Side chains at the interface of a minibinder and an NAD(P)-binding domain

Our starting design is a 70-residue minibinder with three helices, all resting against its target, an NAD(P)-binding domain-containing protein.

Target: MSTFLVFGATGGTGKHFVEICLANGHTVRALVRTPAKLGATLGHERLAVTQGSIGDAELLEPLVRGADYVVCMVGDAAAQQAADVNAAFVRTLVPLMRRLGVARLLYQAGALSRHYRLPLPAASWLLRNTLARSGGLLGQHRDNEAVIQFLFHEAQDIEWIVHRAAIIYKGPSRGVLVRSESRSGLAAFVDIAEYNYRAVQDPTAVHTCDLSVYQ

Starting binder: MILTIPEKMDIALAVIKALKKEGNEENDPIVMMLRNFYDTLDKRKRAGDHDDKKAIKMIKKLLNGFGDDE

Co-folded model of the target and the binder:
């Protein structure tokens, strides 16, 4: 039994992640802007909900203290068009984790965000710069890349894991996602959540920045 | 940047080709989705219908990004 601190708990991946943790007997702390979006899960005895946003730095210390795993599955494409809001959040979160002795962080980025050293694969580059360009996607990809650069260059003392998650599809599970250094694809929310659940608890995943594909 | 229907179709094929060169197979969900995107646009183009909304809906999560709403 562990305590998971979750950011992005009301999102497609986040909702499944919380459900997986609770079903496995864990305690979950969630920071959410709109608790009602958690639906029936909101009443679960092992779920503690704090209303707020990742910009409310004053809320973070009691949430982080004593957590075993921190998992960030946040995104707000409109806000990310204007600023690197996730990078700003992680820059606040990591020093706090360091001070409170909380070592393990999983950050969910996306397949259209670059690895900290490697360029995007050709397919991802074409998608990002053509079919996926409109709707504010560039801001989100840039913000994720800023997080990745920060973690790699400034947070090697934290046990971070970056999952550059597959392009998300709503629907039932299609199988089991595994780490991939070079391939990505389309994945169901629930499968991405299961991957994150396994990866954050896996010491061999620490300091990786991998894609995922179905087995 | 505003892409015409033929340009979107050509780009979909280019992305499929790159995905397959990178190790994806024809039955991988992303390849199948891009094939369906191409086919939907092609059917509309042949019918003289310039409405690509159904095809764009197929890839709307690409257009809306990866992040959850939080």
């Amino acid at each position: 039994m562990s305590t998971f601190l979750v950011f992005g708990a009301t999102g497609g991946t986040g909702k499944h992640f919380v459900e997986i943790c609770l079903a496995n007997g864990h305690t979950v702390r969630a920071l959410v802007r709109t608790p009602a979006k958690l639906g029936a899960t909101l009443g679960h005895e092992r779920l503690a909900v704090t209303q707020g946003s990742i910009g409310d730095a004053e809320l973070l210390e009691p949430l982080v203290r004593g957590a075993d795993y921190v998992v960030c599955m946040v995104g707000d494409a409109a806000a990310q068009q204007a600023a690197d809001v996730n990078a700003a959040f992680v820059r606040t979160l990591v020093p706090l984790m360091r001070r409170l002795g909380v070592a393990r962080l999983l950050y969910q980025a996306g397949a259209l965000s670059r690895h900290y050293r490697l360029p995007l694969p050709a397919a991802s580059w074409l998608l990002r710069n053509t079919l996926a360009r409109s709707g504010g996607l560039l801001g989100q990809h840039r913000d994720n890349e800023a997080v990745i650069q920060f973690l790699f260059h400034e947070a090697q003392d934290i046990e971070w894991i970056v999952h550059r998650a597959a392009i998300i599809y709503k629907g039932p599970s299609r199988g089991v996602l595994v780490r991939s250094e070079s391939r990505s694809g389309l994945a169901a929310f629930v499968d991405i959540a299961e991957y994150n659940y396994r990866a954050v608890q896996d010491p061999t995943a620490v300091h990786t920045c991998d894609l995922s594909v179905y087995q | 940047m505003i892409l015409t229907i033929p340009e979107k179709m050509d780009i979909a094929l280019a992305v499929i080709k790159a995905l397959k060169k990178e190790g994806n197979e024809e039955n991988d969900p992303i390849v199948m989705m891009l094939r369906n995107f191409y086919d939907t646009l092609d059917k509309r183009k042949r019918a003289g219908d310039h409405d690509d909304k159904k095809a764009i809906k197929m890839i709307k999560k690409l257009l809306n990004g990866f992040g959850d709403d939080e």

The first helix lies along a largely nonpolar target stretch from Pro121 to Leu131. The second meets target Leu186, the third reaches Leu131, Ala132 and Ile167, and the tail runs toward Gln140 and Arg33. Every structure and change in binding here is computed, and none has been checked by measurement.

We begin with leucine in place of Ile30, which touches target Gly185 and Leu186, and serine in place of Ile56, which has no steady partner. True or false: binding barely changes? False; it is predicted to improve, and this becomes the parent sequence, the best so far, on which we build. The binder shifts, Leu30 meets target Ile167, and Ser56 hydrogen-bonds to the backbone of target Ser134. Either mutation could be responsible.

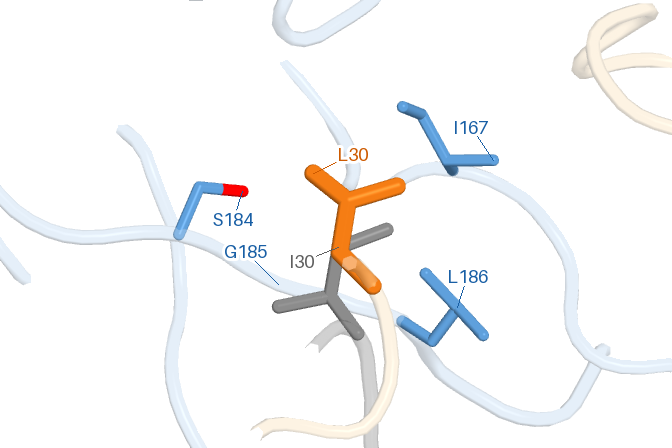
Leucine replacing Ile30 near target Ile167 and Leu186, with the old side chain gray, the new orange and target residues blue. These views use one predicted model apiece and draw its polar contacts as dashes; the discussion ignores those that don't recur across predictions.

Now put aspartate in place of Met1, which rests on target Thr130 and Arg133. Would you keep it or drop it? Drop it; predicted binding suffers. Asp1 forms a salt bridge with Arg133, but binder Ser56 loses its hydrogen bond. An exposed charge pair may not repay the lost contacts.

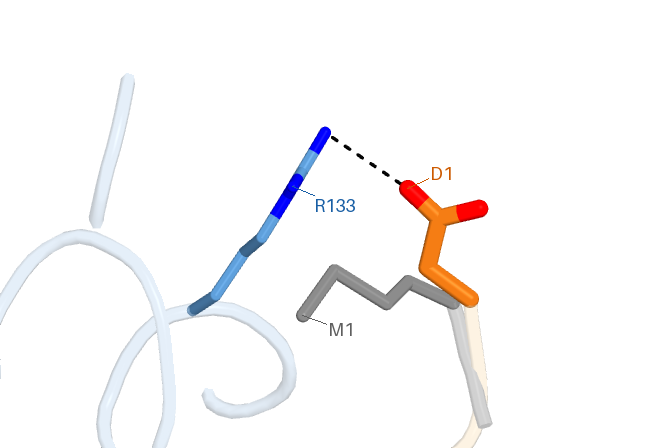
Aspartate replacing Met1 beside target Arg133, with the old binder laid onto the new pose.

Binder Glu22 hydrogen-bonds to the target backbone at Ala122 and Ala123, as Ser56 does at Ser134. What is the effect of phenylalanine in place of Glu22 and tyrosine in place of Ser56? Strongly negative, the prediction says. No reliable complex emerges, so we can only suspect lost hydrogen bonds or crowding by the rings.

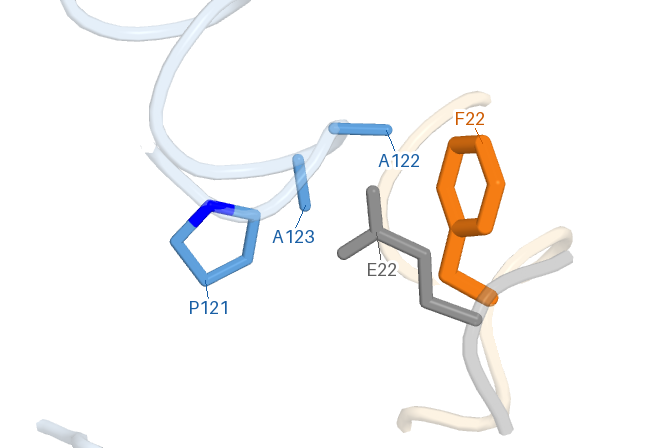
Phenylalanine replacing Glu22 near target Pro121, Ala122 and Ala123.

Binder Leu63 sits among target Leu127, Ala132 and Ile167. Does isoleucine in its place weaken binding? Yes, as modelled. Ile63 keeps Leu127 but trades the others for target Leu137, and binder Phe66 loses target Met73 through Gly75. Branching nearer the backbone probably fits less well.

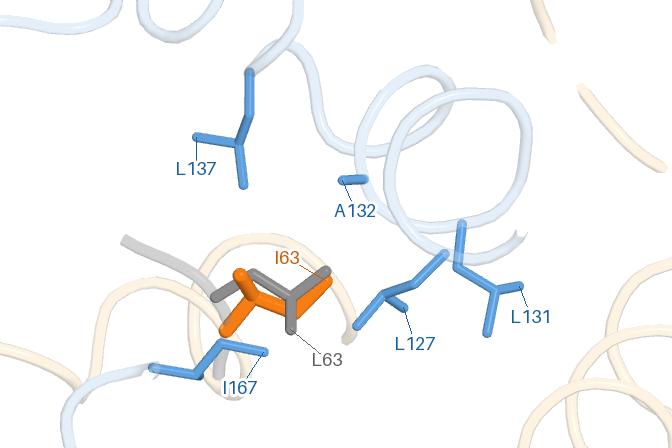
Isoleucine replacing Leu63 among target Leu127, Ala132, Leu137 and Ile167.

True or false: tyrosine in place of Leu63, in that same nonpolar patch, makes little difference? False; predicted binding deteriorates sharply. There is no dependable structure to inspect, but a large ring with a polar tip may not fit where leucine does.

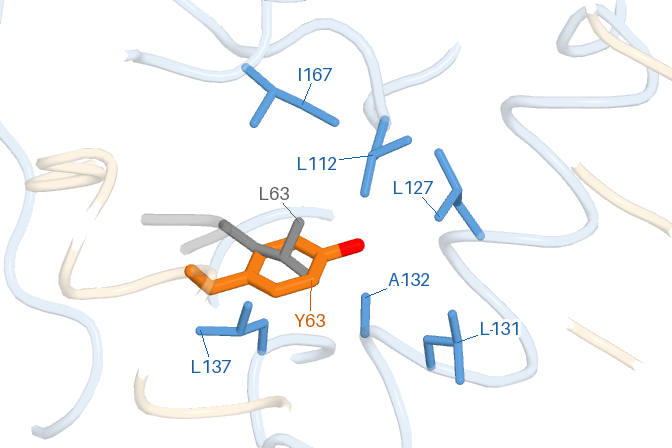
Tyrosine replacing Leu63 among target Leu127, Ala132 and Ile167.

In the binder's tail, Gly65 grazes target Gln140 and its surroundings, Asp68 has no steady partner, and Glu70 bonds to target Thr10 and Arg33. Would you keep leucine, histidine and tyrosine in their respective places? Drop them; computed binding suffers. Leu65 and His68 make only glancing contact, while Tyr70 meets target Thr10, Gly11 and Gly75. Losing the Arg33 salt bridge may contribute.

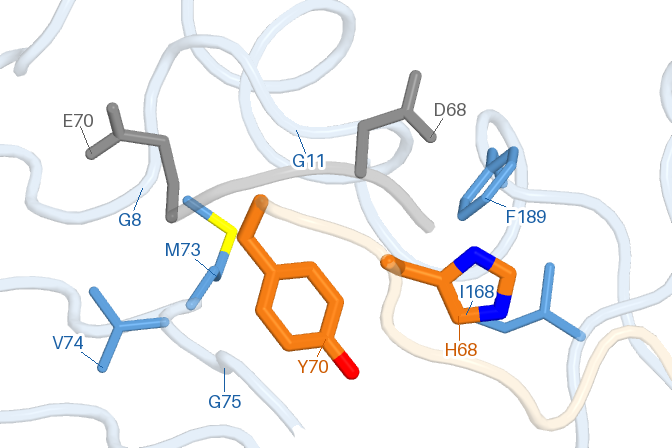
Tyrosine replacing Glu70 and histidine replacing Asp68 near target Gly11, Gly75 and Ile168.

This round puts leucine in place of Lys8, which lies against target Leu131, and valine in place of Leu19, against target Ala123. The effect? Strongly negative, by prediction. The binder finds no trustworthy placement, so contacts cannot tell us which mutation is to blame.

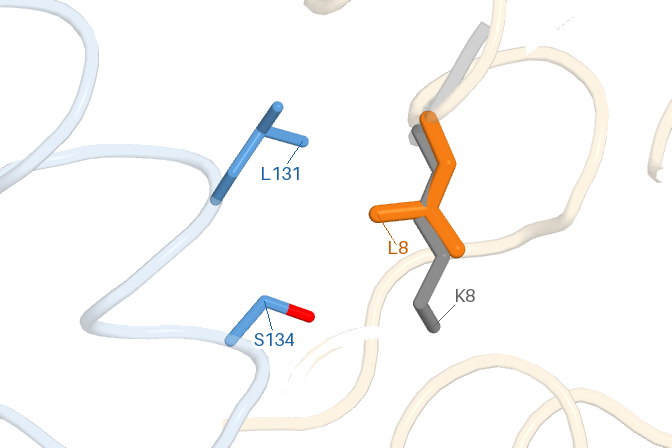
Leucine replacing Lys8 near target Leu131 and Ser134.

Take valine in place of Ile11, which touches target Thr130 and Leu131, and serine in place of the unengaged Asp68. Is the binder weaker? Yes, it is expected to be. Val11 keeps both partners and Ser68 hydrogen-bonds to target Asn144, but the binder shifts and its Met33 leaves target Leu186. That rearrangement may outweigh the new bond.

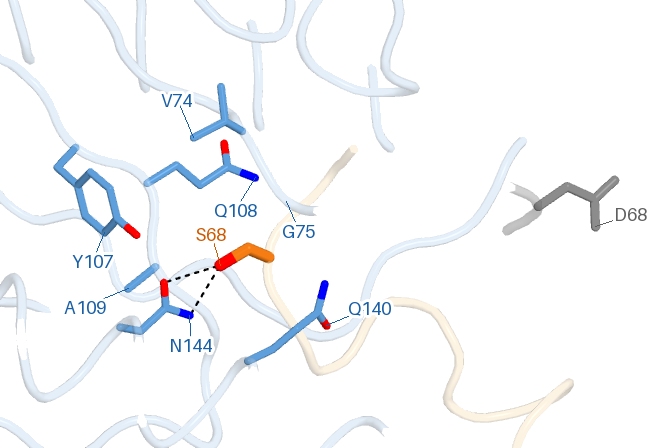
Serine replacing Asp68 near target Gln140 and Asn144, with the old binder laid onto the new pose.

True or false: alanine in place of Ile11, facing the same target Thr130 and Leu131, changes little? False; predicted binding improves greatly, giving a new parent sequence. Ala11 retains both contacts, while binder Leu3 gains target Thr130 and a backbone hydrogen bond to target Ser134. Perhaps a very small side chain lets the neighboring loop settle. Valine, still branched and tried alongside another mutation, offers no clean comparison.

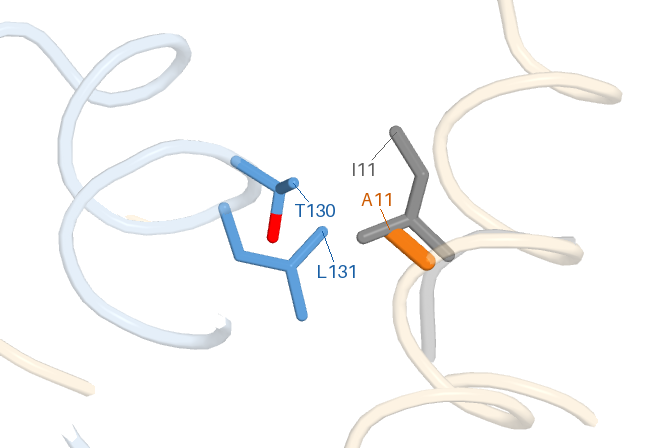
Alanine replacing Ile11 against target Thr130 and Leu131.

Binder Lys8 touches target Leu131 and hydrogen-bonds to Ser134, while binder Gly65 skims the surface around target Gln140. Would you keep arginine in place of Lys8 with proline in place of Gly65? Drop them; modelled binding suffers. Arg8 keeps only Leu131, and Pro65 meets target Gly110 and Gln140. Binder Leu3 and Ser56 also lose hydrogen bonds to Ser134, a plausible cause.

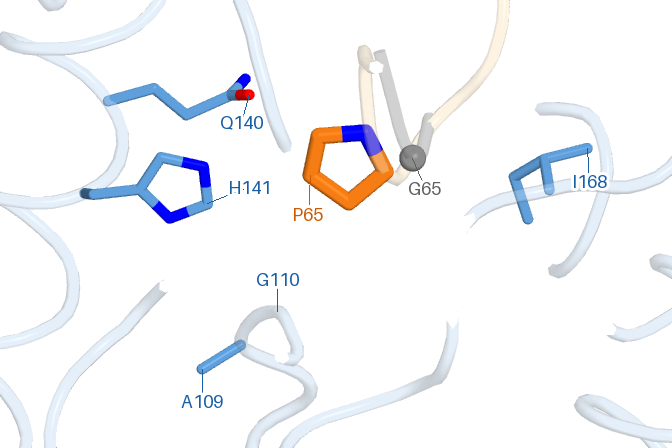
Proline replacing Gly65 near target Gly110 and Gln140.

What is the effect of leucine in place of Ile2, which only brushes target Ser134? Neutral, as predicted, so the parent sequence stays. Leu2 is just as peripheral, and a new backbone hydrogen bond from binder Met1 to Ser134 apparently adds little.

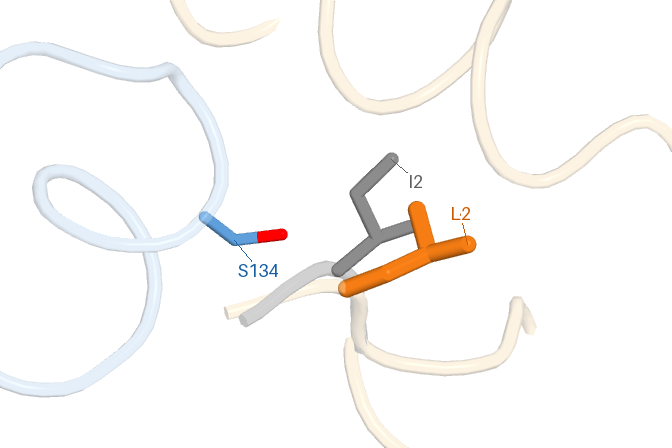
Leucine replacing Ile2 beside target Ser134.

Binder Asn24 grazes target Arg183, Phe37 leans on target Leu131, and Lys60 on target Gly135. Do tyrosine, leucine and histidine in their respective places weaken the binder? No, it is predicted to be stronger, and all three join the parent sequence. Tyr24 lies against Arg183 and hydrogen-bonds to the backbone of target Ser184. His60 bonds to the Gly135 backbone and reaches target Leu137, while Leu37 hardly meets Leu131. Rings that both pack and hydrogen-bond may explain the gain, though no mutation is isolated.

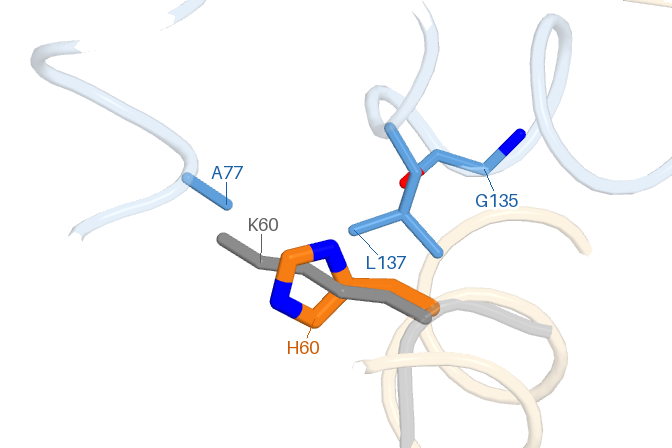
Histidine replacing Lys60 near target Ala77, Gly135 and Leu137.

True or false: lysine in place of Met1, now only skimming target Arg133 and Ser134, changes binding very little? True, by computation, and we leave it aside. Lys1 sits just as loosely, which probably makes its charge unimportant.

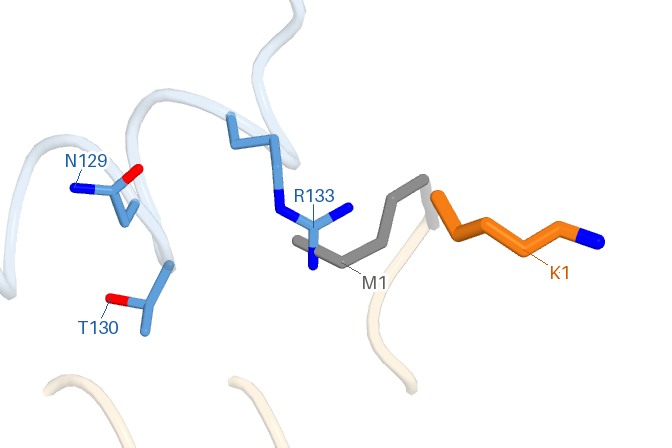
Lysine replacing Met1 near target Thr130 and Arg133.

Binder Leu3 holds target Thr130 and Ser134, Glu22 bonds to target Ala122 and Ala123, and Ile59 touches target Leu131. Would you keep asparagine, phenylalanine and threonine in their respective places? Drop them; predicted binding suffers. Thr59 adds a hydrogen bond to target Gly135, but Asn3 disengages and Phe22 cannot make glutamate's bonds. Binder Lys8 and Ser56 lose bonds to Ser134 too, so the losses probably dominate.

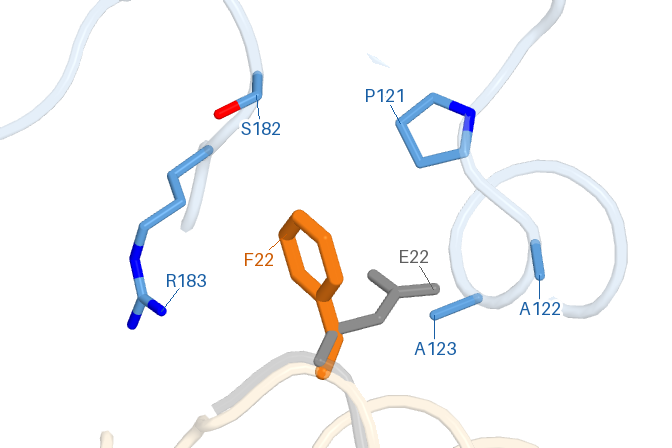
Phenylalanine replacing Glu22, with target Ala122, Ala123, Ser182 and Arg183.

Next comes lysine in place of Gly23, barely reaching target Arg183, valine in place of Ile59, on target Leu131, and tryptophan in place of His60, on target Gly135 and Leu137. The predicted effect? Negative. Lys23 stays marginal, Val59 adds Gly135 and Trp60 adds target Ala77, but histidine's backbone bond disappears. That bond may be worth more than extra packing.

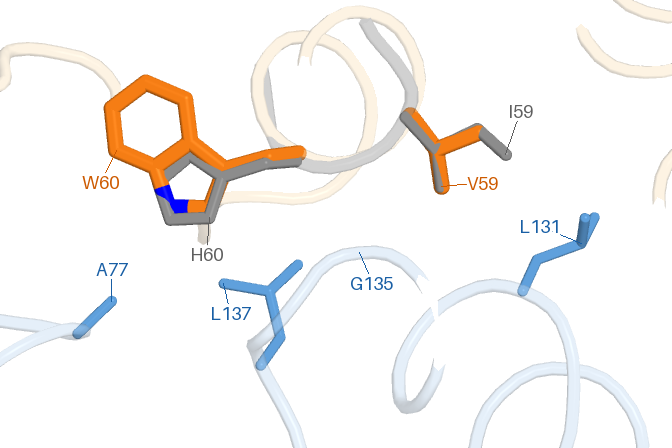
Tryptophan replacing His60 and valine replacing Ile59 near target Ala77, Leu131, Gly135 and Leu137.

Binder Leu19 rests on target Ala123, and Leu37 grazes target Leu131. Does valine in place of Leu19, with phenylalanine in place of Leu37, weaken binding? Yes, in the model. Val19 keeps Ala123 and Phe37 presses on Leu131, while binder Leu30 loses target Gly185. These modest changes do not clearly explain the result.

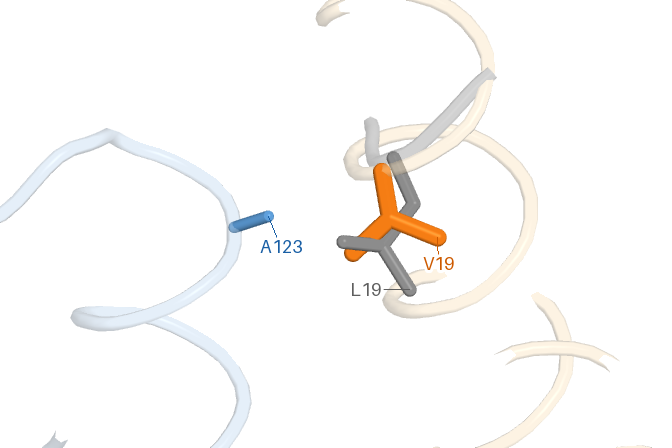
Valine replacing Leu19 beside target Ala123.

Consider glycine in place of Met1, loosely beside target Arg133, serine in place of the unengaged Arg46, and proline in place of Gly65, which brushes target Gln140. True or false: little changes? True, for predicted binding, and the parent sequence stands. Pro65 settles against Gln140, while Gly1 and Ser46 remain peripheral. This suggests that arginine was the costlier half of the earlier pair containing proline.

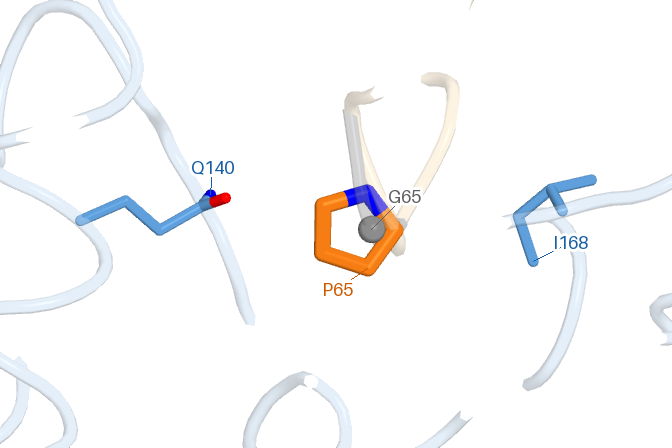
Proline replacing Gly65 near target Gln140 and Ile168.

Binder Phe66 nestles against target Met73, Val74, Gly75, Gln108 and Gln140. Would you keep asparagine in its place or drop it? Either way; predicted binding hardly shifts, and phenylalanine stays. Asn66 makes only faint contacts, so the structure does not explain why losing the ring costs so little.

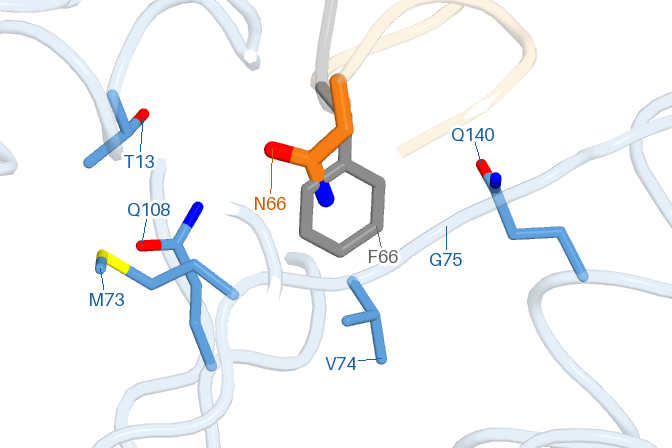
Asparagine replacing Phe66 near target Met73, Val74, Gly75, Gln108 and Gln140.

The best design in this series comes from round twelve. It differs from the start by Ala11, Tyr24, Leu30, Leu37, Ser56 and His60, and is predicted to bind far better, with a confidently modelled interface.

Best binder: MILTIPEKMDAALAVIKALKKEGYEENDPLVMMLRNLYDTLDKRKRAGDHDDKKASKMIHKLLNGFGDDE

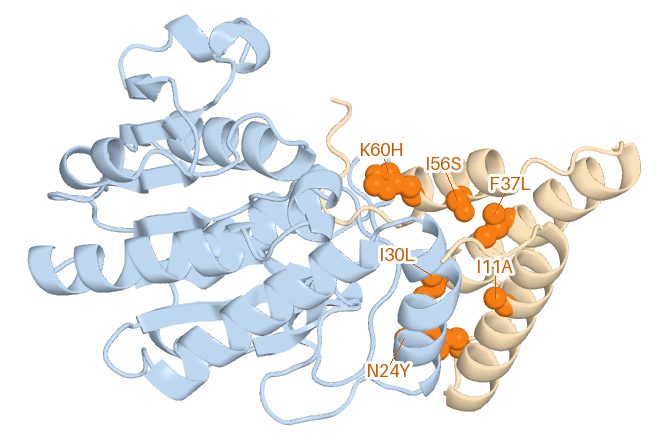
The whole final complex, target pale blue and binder pale orange, with side chains that differ from the start as orange spheres.

So what does this target want? The predictions favor carefully sized nonpolar side chains against its helical stretch from Ala123 to Ala132. The clearest evidence is for alanine at binder position 11 and leucine at 63, with binder Val15, Leu19 and Ile59 completing that surface and Pro29, Leu30 and Met33 covering target Leu186.

Around this core, they favor hydrogen bonds: binder Glu22 to target Ala122 and Ala123, Tyr24 to target Ser184, His60 to target Gly135, and Lys8, Ser56 and the Leu3 backbone to target Ser134. These preferences are less certain because the mutations come in groups.

The predictions discourage isoleucine or tyrosine at binder position 63, aspartate at 1, and combinations that shorten Leu19 or trade those hydrogen bonds for bulk. They leave some freedom at positions 2, 46, 65 and 66.